User: The target is ferrous iron transport protein A from a Chloroflexota bacterium: MVSLPPELAAKVEHAPNAPVDLIVRVKDDPSAHVHELESLGWIVRRTFSLTPSVAIKGPASASLALANKNWVLAIEEDKPVHTM

The starting binder is a nanobody, numbered sequentially along its chain: QVQLVESGGGPVEAGGSLRLSCAASGRTSSIFSMAWFRQAPGKEREFLSVLIWSINETSIADSVKGRFTMSRDPAKITVYLQMNGLKPEDTAVYYCAARSRIFGGSYRDLSAYDDWGQGTQVTVSS

The predicted pose of the binder on its target:
Amino acid sequence: MVSLPPELAAKVEHAPNAPVDLIVRVKDDPSAHVHELESLGWIVRRTFSLTPSVAIKGPASASLALANKNWVLAIEEDKPVHTM
Amino acid sequence: QVQLVESGGGPVEAGGSLRLSCAASGRTSSIFSMAWFRQAPGKEREFLSVLIWSINETSIADSVKGRFTMSRDPAKITVYLQMNGLKPEDTAVYYCAARSRIFGGSYRDLSAYDDWGQGTQVTVSS
């Protein structure tokens, strides 16, 4: 079980339908988790091999079930590095 | 308890375009996602696309990516499937589906959807 980042947790509580882009770091082959992520209400954008992770999109409220999965190591919002 | 009515199907020549519509009525405020599937003669029903309603985000099946796009009109509670570059292989009955639960299986699976339309026939001639 992992903690949601504070900004994401706030969205879950106060804006559950807000769209979020997440990077989910996983302990093993990210492709093995794609179907489960889809069943939890996420659109899967892509997987990353070097640091095993999955880029997903969905409503903020869908994050709660994700945090309880034993294959999830970390959850981060996928935000642009540079914003104007 | 969402009713779905597809329209916009019909005959079309290869290379042509068609836009399908699916109007939802009933308990539409409960919709989590809507999807398009198709069933060609002699084949299993195939996932084409999904739209998550609250965030207006879509995913398109690889087999039709680049040719098909999904969109919505929230005022009419309607989703669309824009189909370009149509091929005889796209001949099928096209179905709209709606899912009210956030959980319940992958959006690619038929069992994920609570409500289905009657289908609209698309026939692509060479």

Where is the site?

Model: It spans the target's helical residues H35, E38, S39, L40, S61, A62 and A65, strand residues P19, I43, K57, G58 and P59, and loop residues N17, A18, G41 and W42. All structures and binding effects here are computed, not measured, and may be mistaken. Each trial is compared with the reference, the best design so far.

User: Is it true that I102M, in CDR3, would leave binding unaffected?

Model: No, predicted binding rises, so this becomes the reference. Both side chains rest against the target's A62. Flexible, unbranched methionine may fit that small nonpolar surface more comfortably.

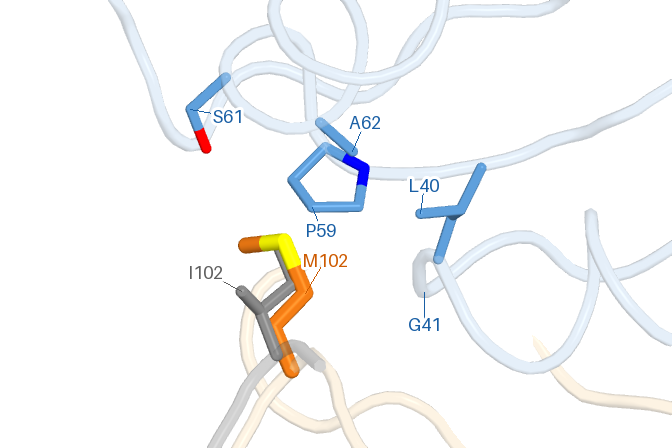
I102M near target L40, P59 and A62, with the old side chain gray, the new one orange and target residues blue. The close-ups each come from a single predicted structure, whose polar contacts are dashed; some don't hold up in repeat predictions, and the text doesn't count them.

User: Is T58A with F103Y an upgrade or a downgrade?

Model: Neither; it is a predicted sideways move, and the reference stays. CDR2 position 58 only grazes the target's I43 either way. In CDR3, tyrosine covers the target's L40 and A65 as phenylalanine does, with no evident gain from its hydroxyl.

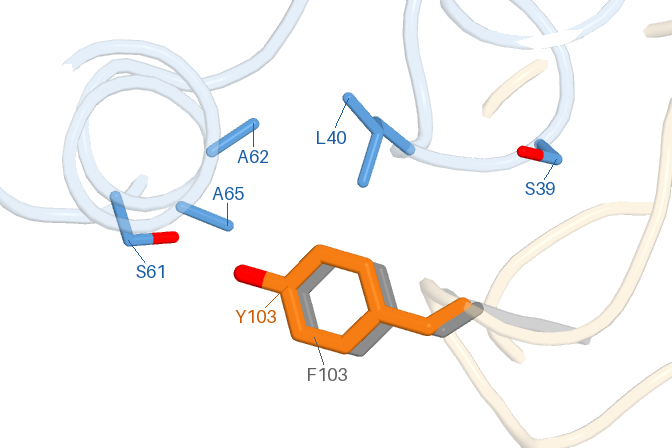
F103Y beside target L40, A62 and A65.

User: Suppose S106E and D109E were present in CDR3. Would this be a poorer binder?

Model: Yes, a far poorer one in the prediction, with no reliable placement on the target. In the reference, S106 touches the target's H35 and hydrogen-bonds to its E38, while D109 hydrogen-bonds to H35. A new negative charge near E38 could be repelled, though the longer side chain at 109 may also matter.

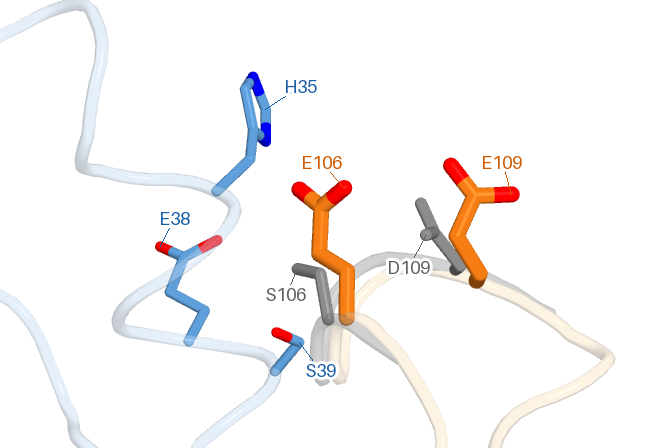
S106E and D109E beside target H35, E38 and S39.

User: I55W with D109S: keep or toss?

Model: Toss; predicted binding worsens sharply, and the pose becomes uncertain. I55, in CDR2, normally nestles against the target's P19, G58 and P59, where tryptophan may be too bulky. Serine at 109 may also fall short of the target's H35.

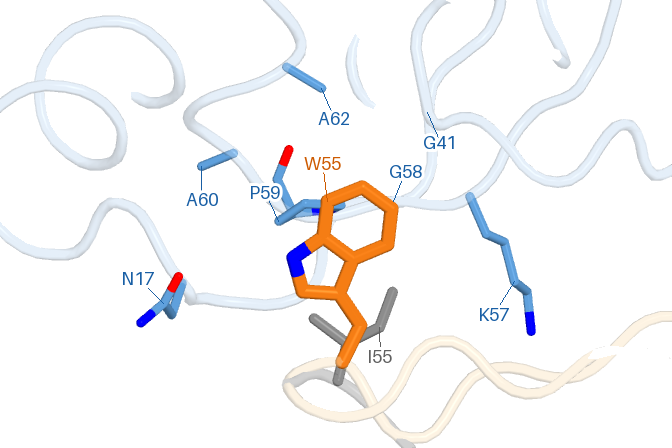
I55W laid onto the reference pose, near target K57, G58 and P59.

User: What is the expected effect of S33A, T58A, S100L and F103Y together?

Model: They are expected to enhance binding, and all are carried forward. Positions 33 in CDR1 and 100 in CDR3 make no lasting target contact before or after, while 58 and 103 keep their partners. The binder's F32 gains the target's P59, and its Y107 leaves I43. Since T58A with F103Y is neutral, the other replacements may help by shaping the loops, but the contacts do not settle it.

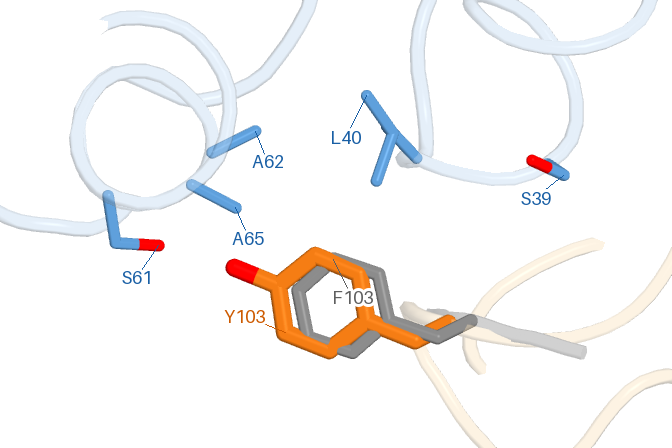
F103Y with target S39, L40 and A65.

User: Is it true that S54M with Y103W would leave binding unaffected?

Model: No, predicted binding drops steeply. Methionine at CDR2 position 54 keeps the target's N17 and adds P59, while tryptophan still meets L40 and A65. These contacts do not explain the drop, although either larger side chain could strain the fit.

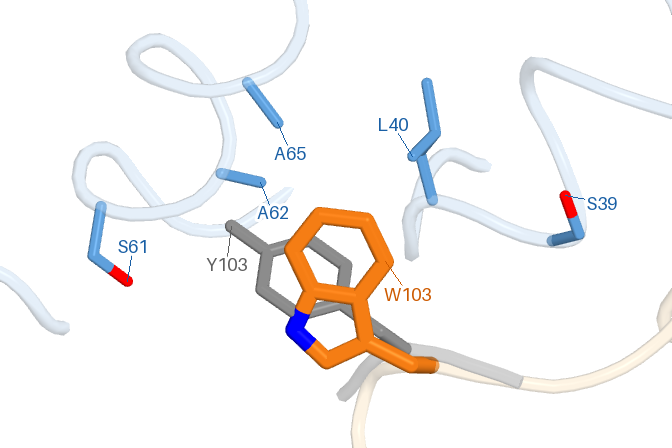
Y103W beside target L40, A62 and A65.

User: Is S106D with Y107F an upgrade or a downgrade?

Model: A predicted downgrade. Aspartate hydrogen-bonds to the target's H35 and makes a backbone hydrogen bond with S39, but puts negative charge beside E38, which serine bonds to. Phenylalanine still lies against the target's E38 and G41, yet loses tyrosine's hydrogen bond to the G41 backbone. Either change could be costly.

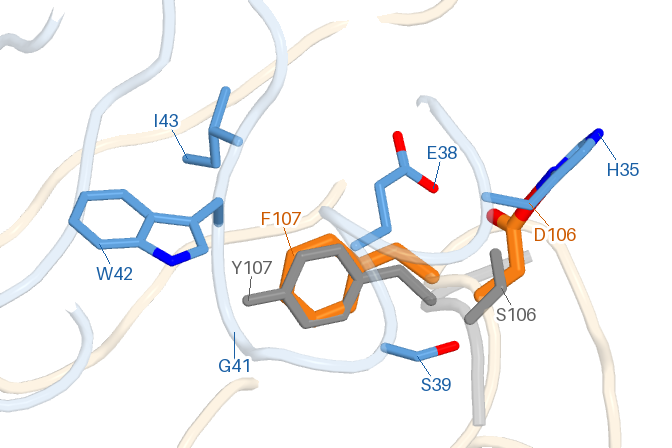
Y107F and S106D near target H35, E38 and G41.

User: Suppose Y107R alone were present. Would this be a poorer binder?

Model: Yes, a much poorer one by prediction, with no dependable pose. Arginine might seem a match for the target's acidic E38, but it removes the ring that lies across E38 and G41. That broad aromatic face probably matters more than an opposite charge.

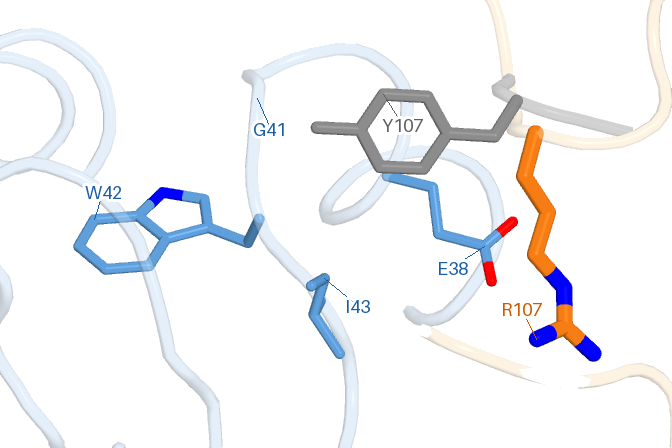
Y107R beside target E38, G41 and I43.

User: A58T, M102I, Y103R and G104S: keep or toss?

Model: Toss; modelled binding worsens greatly, and no clear pose emerges. Positions 58 and 102 revert to their starting residues. In the reference, G104 shares a backbone hydrogen bond with the target's S39, and Y103 covers its nonpolar L40 and A65. Charged arginine there is a plausible culprit, though not isolated.

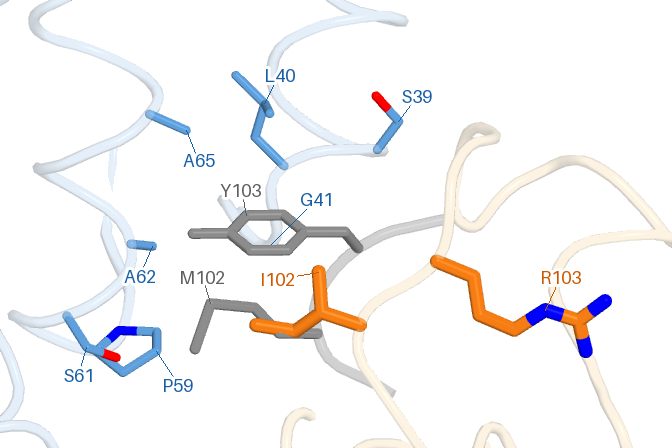
M102I and Y103R near target L40, A62 and A65.

User: What is the expected effect of I55R?

Model: It is expected to diminish binding severely, leaving the placement unresolved. Isoleucine fits against the target's P19, K57, G58 and P59. Arginine would bring a long, positive side chain to a largely nonpolar patch beside a lysine, probably mismatching both shape and charge.

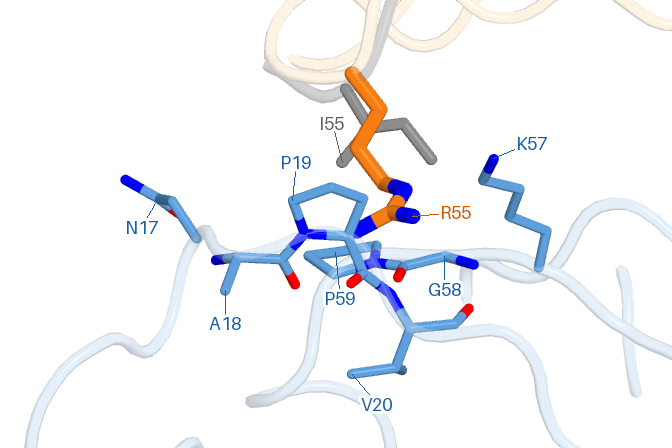
I55R laid onto the reference pose, near target P19, K57 and P59.

User: Is it true that F32R with M102L would leave binding unaffected?

Model: No, computed binding falls a long way, and the pose is doubtful. F32, in CDR1, covers the target's G41 and P59, which offer arginine no countercharge. Leucine preserves the nonpolar character that M102 presents to the target's A62, so F32R seems the likelier cause, though leucine's branching could contribute.

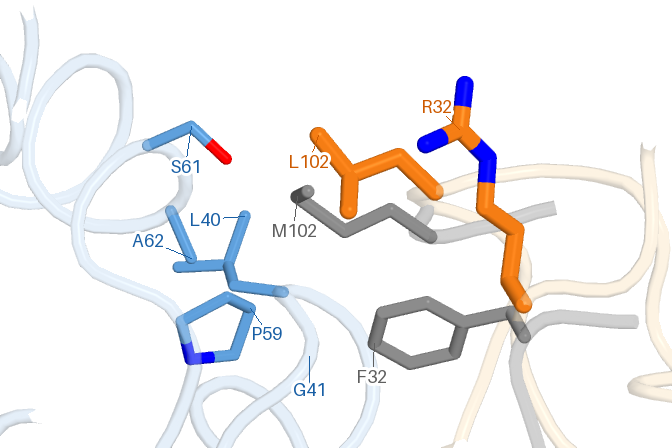
M102L and F32R near target G41, P59 and A62.

User: Is the variant with S54P, I55V, S59D and Y107L an upgrade or a downgrade?

Model: A large predicted downgrade, without a credible pose. In the reference, S54 touches the target's N17, I55 its P19 patch, S59 its I43, and Y107 its E38 and G41. Proline constrains CDR2, valine offers less surface, aspartate puts charge by a hydrophobic residue, and leucine removes the ring. Their effects cannot be separated.

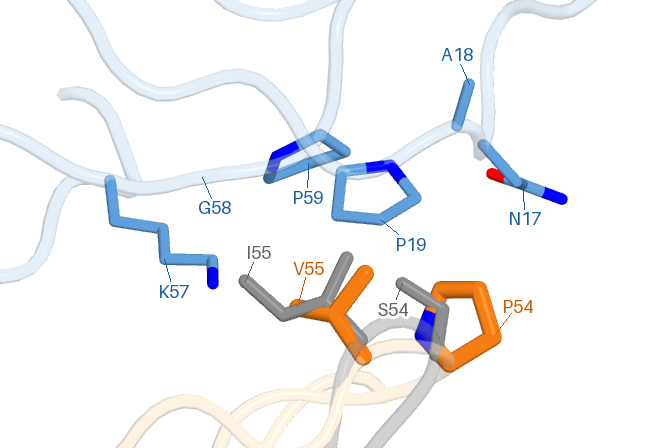
I55V and S54P laid onto the reference pose, near target N17, P19 and P59.

User: Suppose S106A and R108W were present. Would this be a poorer binder?

Model: No, it is predicted to be about as good, so the reference stays. Alanine still touches the target's H35 but loses the hydrogen bond to E38. Tryptophan trades CDR3's salt bridge with E38 for contact and a hydrogen bond with H35. The binder's R99 and Y107 gain backbone-mediated hydrogen bonds with the target's E38, and Y107 another with W42, perhaps compensating.

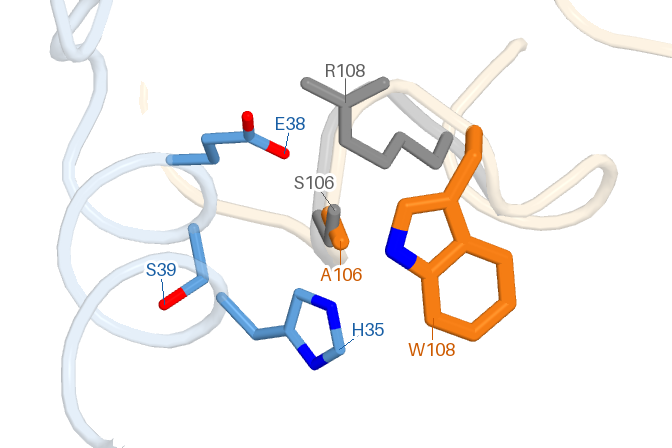
S106A and R108W beside target H35, E38 and S39.

User: F32V, S59V, S106N and Y107R: keep or toss?

Model: Toss; predicted binding is far weaker, with no trustworthy pose. Y107R alone already does this. The rest shrink the side chain over the target's G41 and P59, remove a hydroxyl beside I43, and add bulk near H35 and E38, but their own effects are hidden.

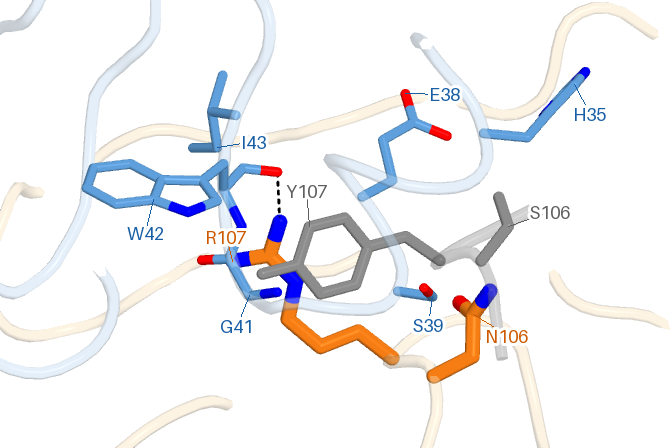
Y107R and S106N near target H35, E38 and G41.

User: What is the expected effect of I55A with Y107R?

Model: They are expected to diminish binding greatly, again leaving no settled pose. Alanine removes most of the side chain facing the target's P19 and P59. That seems unhelpful, but losing the ring over its E38 and G41 could account for the result alone.

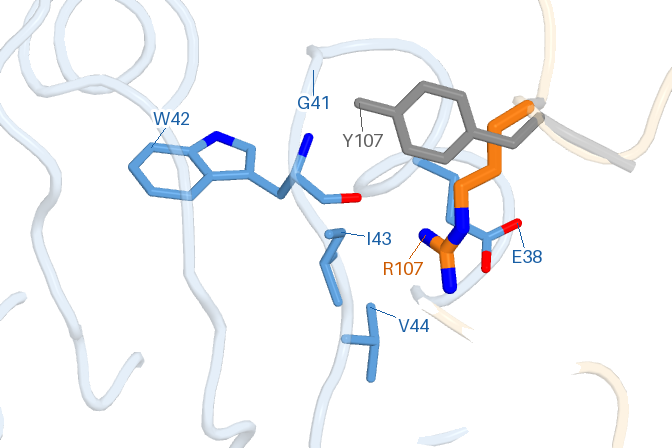
Y107R laid onto the reference pose, near target E38, G41 and I43.

User: Is it true that E57T with R108Q would leave binding unaffected?

Model: No, predicted binding rises, and both replacements enter the reference. Threonine in CDR2 still touches the target's I43 and K57 but loses the salt bridge to K57. Glutamine gives up the bridge to the target's E38, only brushing it and H35. Meanwhile, the binder's R99 hydrogen-bonds to the E38 backbone, and Y107's backbone bonds to E38. Exposed salt bridges often contribute little, so these new bonds may outweigh them.

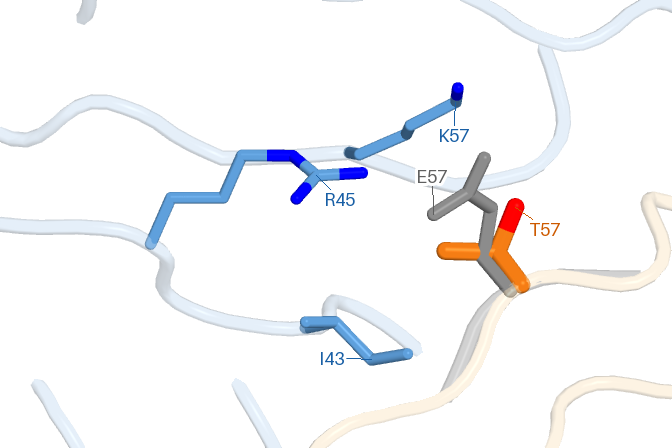
E57T beside target I43, R45 and K57.

User: Is G104S with S106G an upgrade or a downgrade?

Model: A predicted upgrade, and the new reference. Serine at 104 keeps the backbone hydrogen bond with the target's S39. Glycine at 106 gives up the bond to E38 and bonds to H35 through its backbone. The binder's D109 also hydrogen-bonds to H35, while Y107 moves from the target's G41 to I43. Glycine may let CDR3 settle more closely, though neither replacement is isolated.

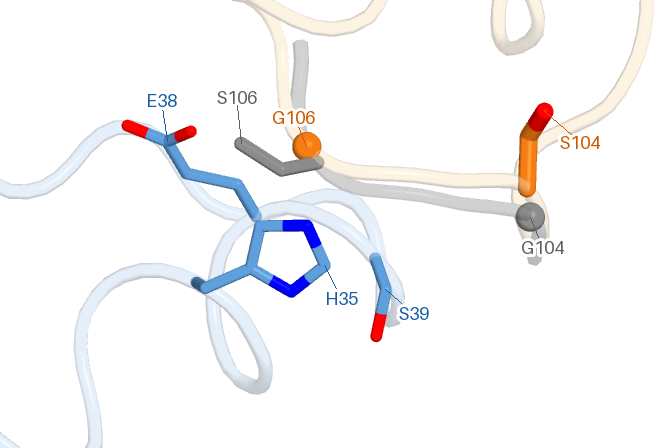
S106G and G104S beside target H35, E38 and S39.

User: Suppose I55F were present. Would this be a poorer binder?

Model: Yes, a poorer one in the prediction. Phenylalanine meets the same target residues, P19, K57, G58 and P59, and the binder's M102 even gains P59. The contacts show no obvious loss; perhaps a flat ring fits less snugly than isoleucine.

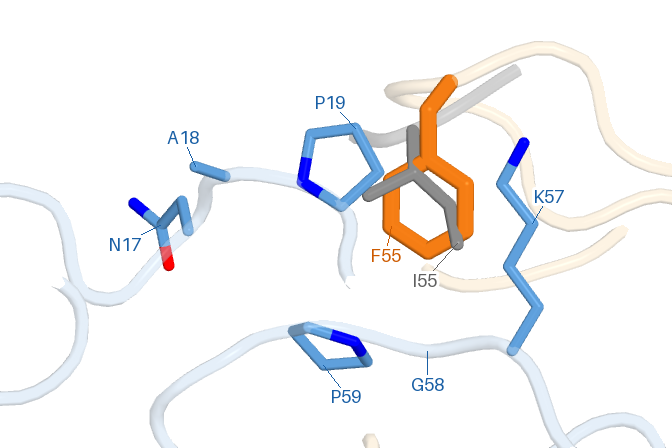
I55F beside target P19, K57 and P59.

User: S54R with I55V: keep or toss?

Model: Toss; predicted binding worsens markedly. Serine only skims the target's N17 and P59, whereas arginine leans on N17 and hydrogen-bonds to it. However, the shorter valine loses the target's K57, and the binder's G106 loses its bond to H35. Either replacement might shift the binder's seating.

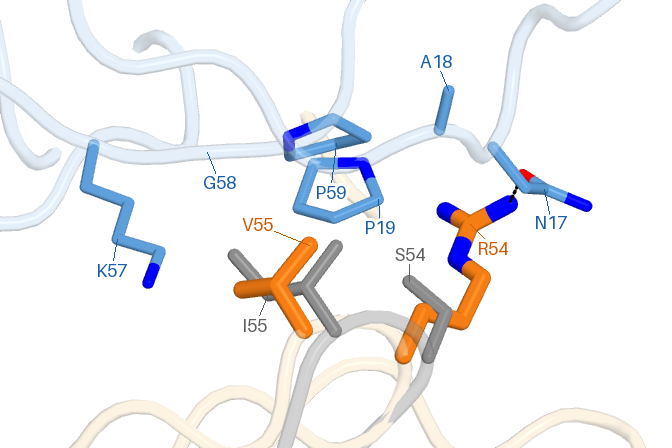
I55V and S54R near target N17, P19 and K57.

User: Which design is best overall?

Model: The one carrying S33A, E57T, T58A, S100L, I102M, F103Y, G104S, S106G and R108Q. It is predicted to bind far better than the start, with a confidently modelled interface: QVQLVESGGGPVEAGGSLRLSCAASGRTSSIFAMAWFRQAPGKEREFLSVLIWSINTASIADSVKGRFTMSRDPAKITVYLQMNGLKPEDTAVYYCAARLRMYSGGYQDLSAYDDWGQGTQVTVSS

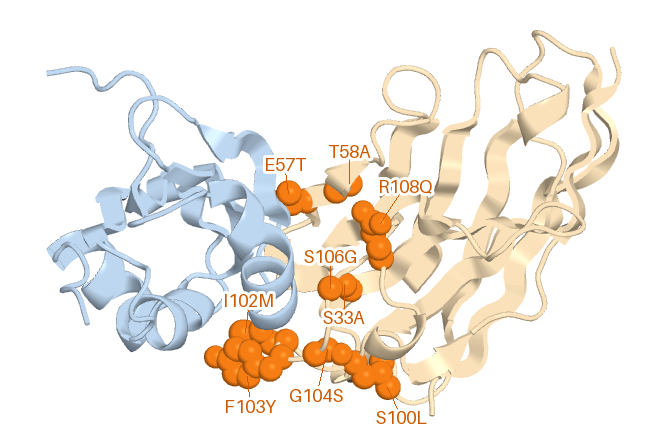
The final complex, with the target pale blue, the binder pale orange and side chains differing from the start as orange spheres.

User: What does this target want from a binder?

Model: The predictions favor well-fitted nonpolar side chains: binder I55 against target P19, K57, G58 and P59, M102 against A62, phenylalanine or tyrosine at 103 over L40 and A65, and Y107 over E38, W42 and I43. Binder F32 covers target G41, while I52, T57 and S59 meet I43.

Along the target's H35, E38 and S39, they favor hydrogen bonds from the binder's R99 and D109 and the backbones of 104, 106 and 107, with a small residue at 106. The salt bridges from 57 and 108 appear dispensable.

They most clearly disfavor arginine at 55 or 107 and phenylalanine at 55. On weaker evidence from combined replacements, they also argue against acidic residues at 106, bulk at 54, and arginine at 32 or 103.